# Side-chain edits in a minibinder against a PilZ domain-containing protein

The target was a PilZ domain-containing protein from Pseudomonadota, possibly a single domain of a longer chain. Its site was mostly helical, with strand and loop residues alongside, and mixed hydrophobic surface with charged and polar side chains.

Target sequence: MLTDARLNRNSYQPRVGSISPPMPPGQSIDFKNELLVGFIKHPDRFPLQIRRLHFWERTKIKVSETSNIGLTFSSDEYQKPGGILEITIPMRIETHRFLGKTVMVKETHNDYEIGIRLLNAEDSQKLRIVEQICHIELYLNDKRYKEGPFLSREKLTEEWISLYASSFPKN

Starting minibinder, 69 residues: MSEEEREVYRAAARIMRKFLETAGPQSPEERELLEALRRARGDEAVEAAEEVARRYGFSFEFLRALFLD

The two are predicted to dock like this:
């Protein structure tokens, strides 16, 4: 089966050794969605791919427990409420996939803000860690652009955790 | 297991401990993991970090790239 994966067109995928322009100074980091309490807001600059599951794929889904935790993200493509999506977060070395049910679609100026609720509650802790890693990768990229390419990944990861991890959405 | 591999796992243990201490464990399973990470010494840190990888479905190569590259 070859599925059409659709990238969030507002996302950036830095390669090893490349540096993207940093976010403008003074902007707050926003980890939360105002409408869906407890949902994590996916950072717009980090890649995210979506794929609608076909009806025959839905009979193979093992749903252990529904989660109150989910993810919101921007997309240029409408998604039907109630639809099942596979979300793929492509990282440098490996990809992470999550299944979710669309529970919110809000039209914005040129895009949609989409909320999915995880189908499997067991994935909630993995989603939370993976999303924090997305922010850490952007933080590293921004710091290397501003201060030089050889900054320690471990030290910047520890710094991000100290500054921001307590503010990240909780189950 | 090589010393390089042990160092990756020790780094993963340090970082995951910091995550759980800073954000707080969100489940009884994460609380148990945090306590294992706090107790771990030497090769126990490697074992605790292997449990982190297993619990979250992270490969060794992912951990190496994430924390030591």
């Amino acid at each position: 089966m070859l599925t059409d994966a659709r990238l969030n067109r507002n996302s950036y995928q830095p390669r090893v050794g490349s540096i993207s322009p940093p976010m403008p100074p003074g902007q707050s980091i926003d980890f939360k969605n105002e409408l869906l309490v407890g949902f994590i807001k996916h950072p717009d600059r980090f890649p995210l791919q979506i794929r609608r599951l076909h009806f025959w794929e839905r009979t193979k889904i093992k749903v252990s427990e529904t989660s109150n935790i989910g993810l919101t993200f921007s997309s240029d493509e409408y998604q039907k409420p109630g639809g099942i999506l596979e979300i793929t977060i492509p990282m440098r070395i490996e990809t992470h996939r999550f299944l979710g049910k669309t529970v919110m679609v809000k039209e914005t100026h040129n895009d949609y803000e989409i909320g999915i609720r995880l189908l499997n509650a067991e994935d909630s802790q993995k989603l939370r860690i993976v999303e924090q890693i997305c922010h850490i990768e952007l933080y590293l990229n921004d710091k290397r652009y501003k201060e030089g390419p050889f900054l320690s990944r471990e030290k910047l990861t520890e710094e991000w955790i100290s500054l921001y991890a307590s503010s990240f959405p909780k189950n | 297991m090589s010393e390089e591999e042990r160092e990756v796992y020790r780094a993963a243990a340090r970082i995951m401990r910091k995550f759980l201490e800073t954000a707080g464990p969100q489940s009884p399973e994460e609380r148990e993991l945090l306590e294992a990470l706090r107790r771990a010494r030497g090769d126990e840190a490697v074992e605790a970090a292997e449990e982190v990888a297993r619990r979250y479905g992270f490969s060794f190569e992912f951990l190496r790239a994430l924390f030591l590259d």

On the target, one helical stretch ran from Gln125 to Glu137 and included the hydrophobic Ile129, Val130 and Ile133. Another, from Arg153 to Ser166, carried the acidic Glu154 and Glu158. The segment from Met91 to His96 and the terminal Lys170 and Asn171 completed the site.

Each step edited the template, meaning the best design up to that point. All structures and outcomes were computational predictions, and none was confirmed by experiment. Below, residues belong to the binder unless marked as the target's.

## 1. R55L

Computed binding went up with R55L, and this variant became the template. Arg55, in helix 3, had no stable contact with the target, and Leu55 only grazed target Gln125. New contacts appeared elsewhere: Phe19 with target Ile129, Ser27 with target Gln125, and Phe58 with target Ile133. The benefit may therefore have been indirect, with the loss of the long, charged arginine letting other residues settle closer.

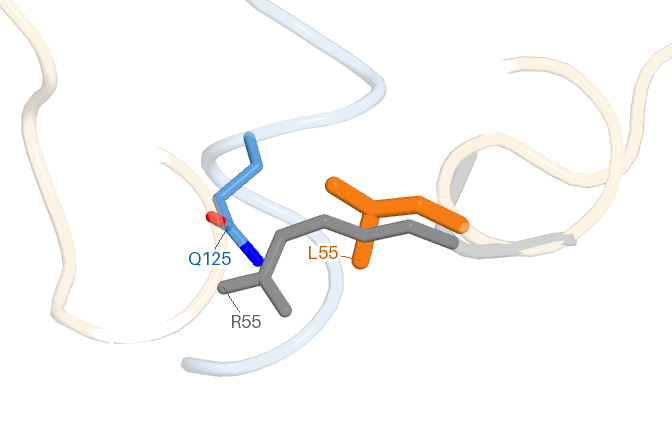
R55L beside target Gln125, with the old side chain in gray, the new one in orange and the target in blue. These views use one predicted model apiece and draw its polar contacts as dashes; some don't hold up in repeat predictions, and the text doesn't count them.

## 2. I15Y/L55N

I15Y/L55N left computed binding about level, so the template was kept. In helix 1, Ile15 had rested against target Glu154, Thr157 and Glu158. The larger Tyr15 reached target Ile136, Thr157 and Ile161 and formed a hydrogen bond with target Gln132. Meanwhile Phe19 traded target Ile129 and Ile136 for target Trp160 and Phe168, and Asn55 made no lasting contact. Gains and losses may have cancelled, but the effects of the two edits could not be separated.

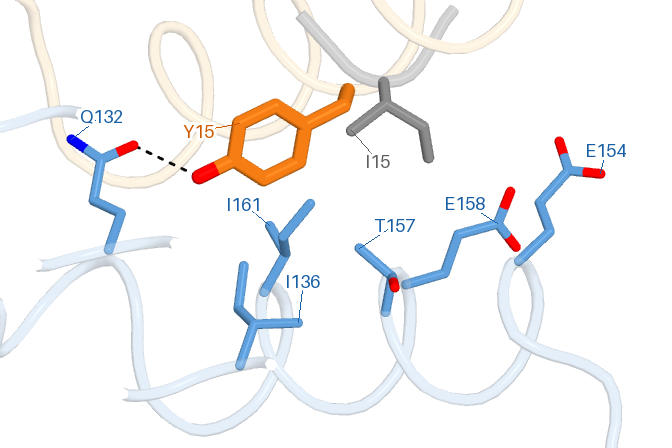
I15Y with target Gln132, Ile136, Glu154, Thr157, Glu158 and Ile161.

## 3. I15F/K18Q

The pair I15F/K18Q was predicted to impair binding and was dropped. Phe15 lay against target Ile136, Thr157 and Ile161, much as tyrosine had, but lacked a hydroxyl for hydrogen bonding. Gln18 stayed against target Glu158 and Ile161, exchanging the lysine's hydrogen bond to target Ser162 for one to the backbone of target Glu158. Removing a positive charge beside an acidic residue could have been costly, although the ring at position 15 might equally have been responsible.

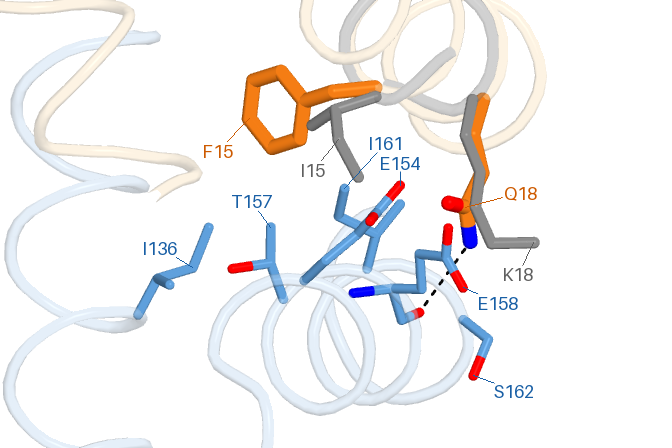
I15F/K18Q with target Ile136, Thr157, Glu158, Ile161 and Ser162.

## 4. Q26A/E30K

With Q26A/E30K, computed binding went down sharply, and neither edit was kept. The loop residue Gln26 had lain along target Arg128 and Lys170 and hydrogen-bonded to the backbone of target Asn171, while Glu30 in helix 2 had met target Gln125. Neither replacement held a contact, and Ser27 lost its hydrogen bond to target Gln125. Alanine was probably too short to span the gap, and lysine may have been unwelcome near a basic part of the target.

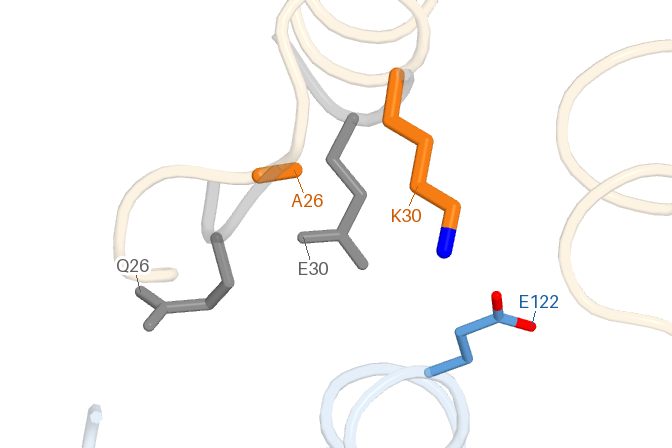
Q26A/E30K with target Glu122, the old binder superimposed on the new pose.

## 5. A11D

A11D made little difference to computed binding and was not adopted. Ala11 in helix 1 had only brushed target Glu154, and Asp11 placed a negative charge close to that same carboxylate. However, Arg14 gained a salt bridge to target Glu158. That pairing may have offset the repulsion, or a like charge may simply have been tolerable at the rim of the interface, where water can screen it.

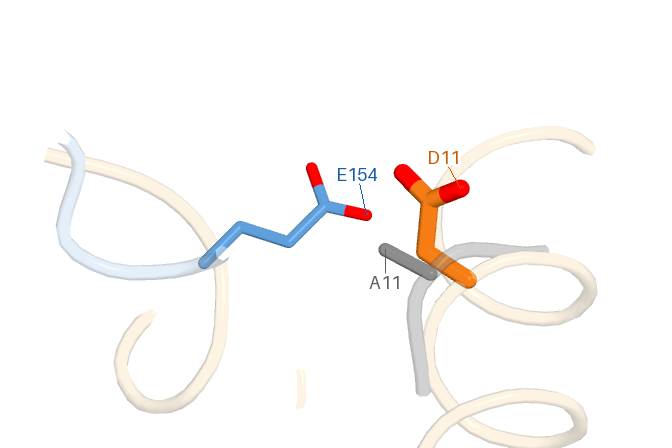
A11D beside target Glu154.

## 6. Q26W

Q26W was predicted to impair binding, so glutamine stayed. Trp26 still touched target Arg128 and Lys170 and also reached target Ile129, but the hydrogen bond to the backbone of target Asn171 disappeared. So did a backbone hydrogen bond from Ala65 to target Arg153. Added hydrophobic surface apparently did not make up for the fit of a slender, flexible amide.

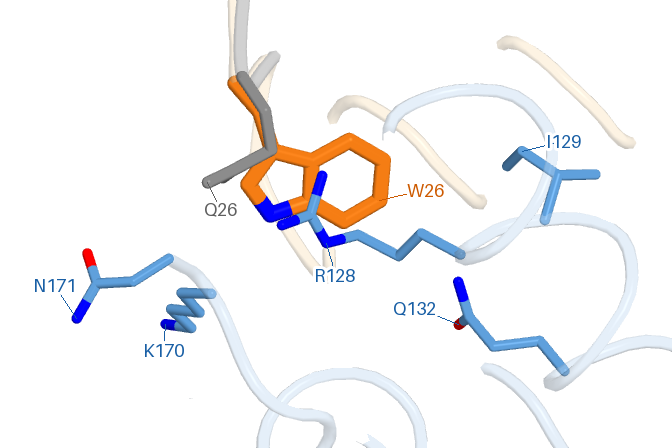
Q26W among target Arg128, Ile129, Gln132, Lys170 and Asn171.

## 7. F58Y

Computed binding fell steeply with F58Y, and the edit was discarded. Phe58, in the loop before helix 4, had nestled among target His96, Ile129, Val130 and Ile133. Tyr58 retained only target His96 and Ile129, and Phe19 also lost touch with target Ile129. A hydroxyl needs both room and a polar partner to replace the water it sheds on burial, and this largely hydrophobic patch probably could not supply them.

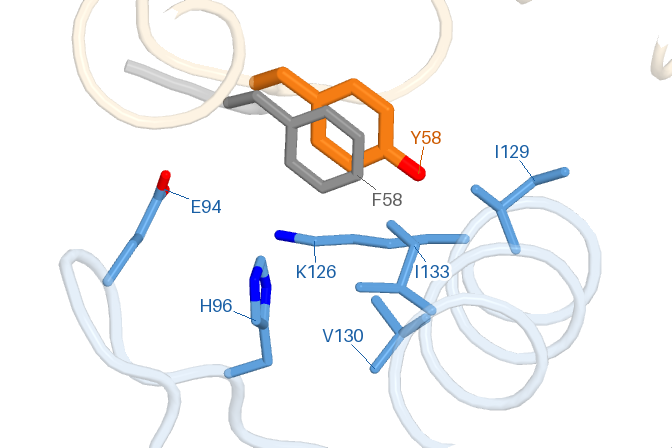
F58Y with target His96, Ile129, Val130 and Ile133.

## 8. Q26N/E30Q

Q26N/E30Q was predicted to impair binding severely, leaving the template as it was. Asn26, a methylene shorter than glutamine, kept its contact with target Lys170 but lost target Arg128 and the hydrogen bond to target Asn171. Gln30 still met target Gln125, although Ser27 no longer did. Shorter reach at position 26, the missing negative charge at position 30, or both could explain why such conservative edits cost so much.

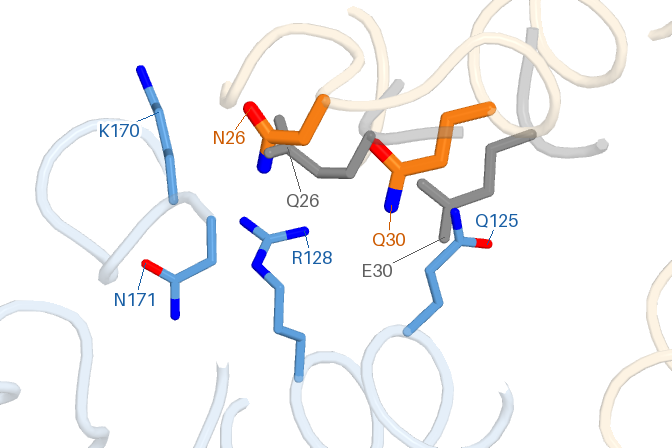
Q26N/E30Q with target Gln125, Arg128, Lys170 and Asn171.

## 9. A23E

A23E sent computed binding down and was not carried forward. Ala23 in helix 1 had simply rested on target Ala165. Glu23 preserved that contact and added a salt bridge to target Arg128, a hydrogen bond to target Gln132 and a backbone hydrogen bond to target Lys170. Elsewhere, Phe19 parted from target Ile136, Ser27 from target Gln125, and Phe58 from target Ile133. The new polar bonds may not have repaid the disturbed packing and the cost of stripping water from a carboxylate.

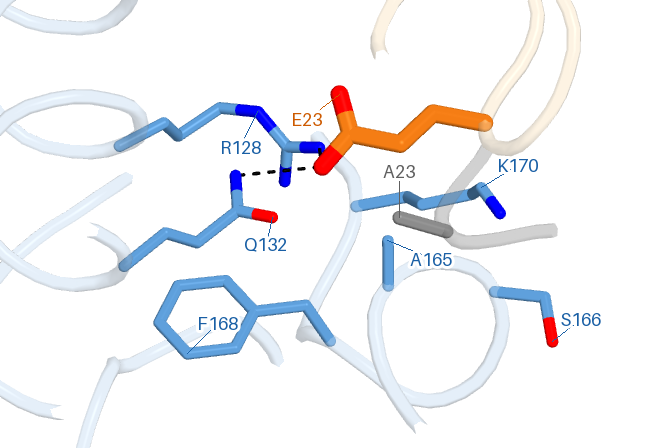
A23E with target Arg128, Gln132, Ala165 and Lys170.

## 10. F62L/L66S

Computed binding also went down with F62L/L66S, and helix 4 kept its original residues. Phe62 had spanned target Met91, Glu94, His96 and Ile133, whereas Leu62 reached only target Ile93 and Glu94. Ser66 still touched target Ile133 but lacked the backbone hydrogen bond that Leu66 had made to target Arg153. Phe67 gained contacts with target Ile133, Glu154 and Thr157, suggesting that the helix had shifted. Reduced hydrophobic bulk was a plausible cause, though neither edit was tested alone.

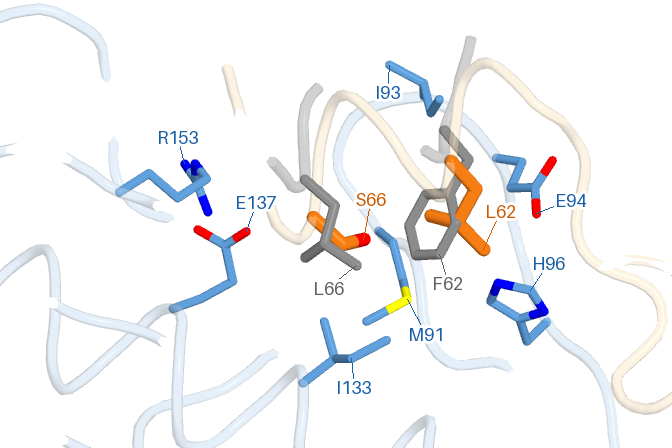
F62L/L66S with target Met91, Ile93, Glu94, His96, Ile133 and Arg153.

## 11. I15E

I15E brought a large drop in computed binding and was rejected. Where isoleucine had offered a neutral surface to target Glu154, Thr157 and Glu158, Glu15 put a negative charge close to both glutamates. Lys18 gained a salt bridge to target Glu158 but left target Ile161, and Thr22 left target Ala165. Repulsion was the likely explanation, perhaps mattering more than in step 5 because position 15 faced the acidic patch more directly.

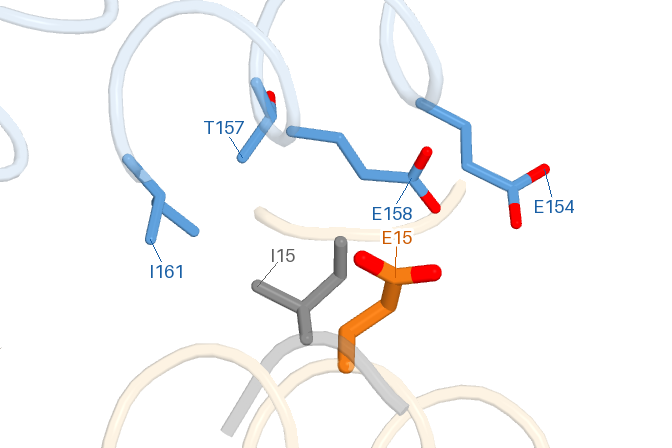
I15E with target Glu154, Thr157, Glu158 and Ile161.

## 12. F19Y

F19Y was predicted to improve binding and joined R55L in the template. Phe19 in helix 1 had contacted target Ile129, Gln132, Ile136 and Ile161. Tyr19 exchanged target Ile136 for target Ala165, kept the others and formed a hydrogen bond with target Gln132. Met16, Thr22 and Ser27 each gave up some contact. In contrast to position 58, the added hydroxyl found a partner while the ring stayed well packed, which probably accounted for the gain.

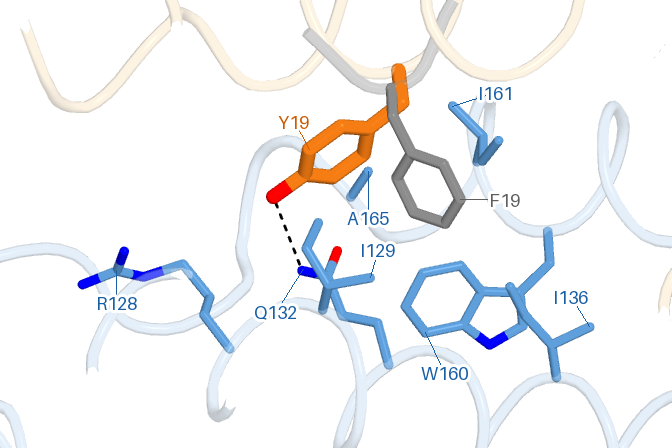
F19Y with target Ile129, Gln132, Ile136, Ile161 and Ala165.

## 13. Y56F

Computed binding was essentially unchanged by Y56F, and the template retained tyrosine. Both rings, projecting from helix 3, lay against target Gln125 and Ile129. Phe56 also made a backbone hydrogen bond to target Lys126, with no evident benefit. The ring therefore seemed to do the work here, and its hydroxyl appeared dispensable.

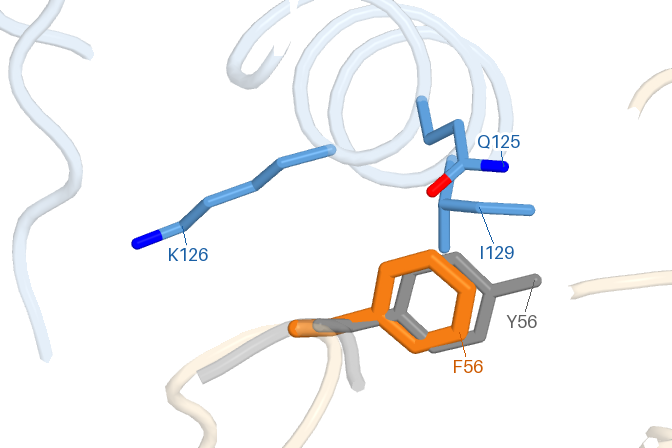
Y56F with target Gln125, Lys126 and Ile129.

## 14. M16V/F58V

Together, M16V/F58V lowered computed binding, and the pair was set aside. Met16 in helix 1 had only skimmed target Ile129, and Val16 had no persistent contact. The greater structural change came at position 58, where phenylalanine had touched target His96, Lys126, Ile129, Val130 and Ile133, but valine reached target His96 alone. A new salt bridge between Asp69 and target Arg153 was evidently not enough to compensate.

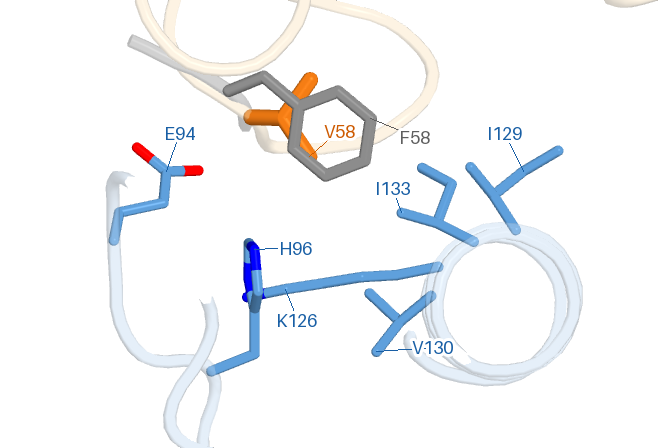
F58V with target His96, Lys126, Ile129, Val130 and Ile133.

## 15. M16V

On its own, M16V was predicted to leave binding about the same, so the template stood. The marginal contact with target Ile129 again vanished, with no other contact changes. This pointed to F58V as the source of the loss in step 14, presumably because valine was too small to cover the hydrophobic patch.

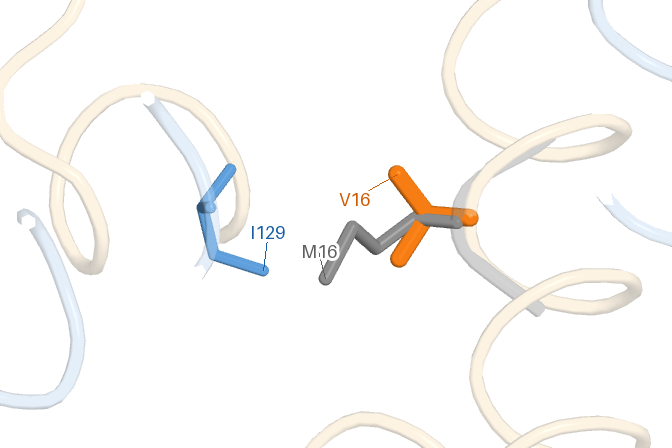
M16V beside target Ile129.

## 16. I15V/A49G

With I15V/A49G, computed binding went up, and both edits entered the template. Val15 stayed against target Glu154 but gave up the contacts that isoleucine had made with target Thr157 and Glu158. Position 49 in helix 3 had no regular contact with the target as either alanine or glycine, while Phe67 newly met target Glu154. These contacts did not clearly explain the improvement, and neither edit could be credited separately.

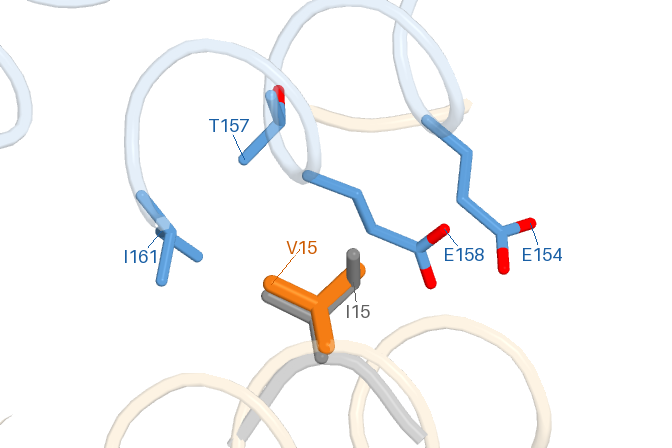
I15V with target Glu154, Thr157, Glu158 and Ile161.

## The final design

The best design of the series combined I15V/F19Y/A49G/R55L. Its computed binding was far above that of the starting design, and its interface was predicted with confidence.

Final sequence: MSEEEREVYRAAARVMRKYLETAGPQSPEERELLEALRRARGDEAVEAGEEVARLYGFSFEFLRALFLD

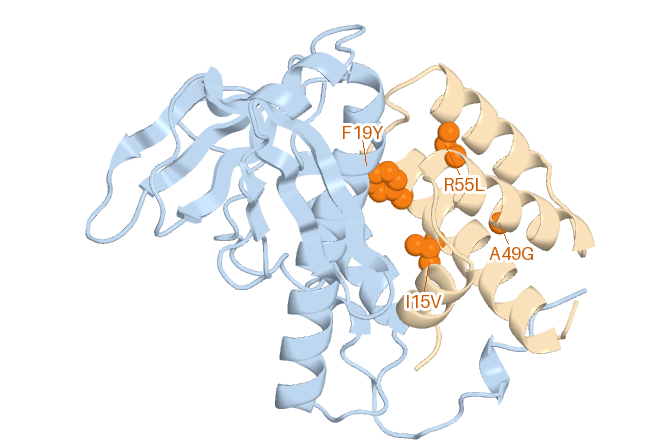
The whole final complex, with the target in pale blue, the binder in pale orange and the side chains that differ from the start as orange spheres.

## What this target wants from a binder

The predictions favored an aromatic core over the target's hydrophobic residues. Position 58 did best as phenylalanine against target Ile129, Val130 and Ile133, where both an added hydroxyl and a smaller side chain fared poorly. Position 19 preferred tyrosine, which combined packing with a hydrogen bond to target Gln132, and position 56 accepted either ring. In helix 4, the bulky Phe62 and Leu66 were favored as a pair over smaller replacements.

Around that core, the predictions favored Gln26 beside target Arg128 and Lys170, accompanied by Glu30 at target Gln125, and alanine over glutamate at position 23. Facing target Glu154 and Glu158, the best design retained the positive Arg14 and Lys18 and had a small, neutral valine at position 15. The changes to avoid were a negative charge at position 15, a shorter or bulkier replacement for Gln26 in the combinations tried, and extra polar bonds gained at the expense of packing around Phe58.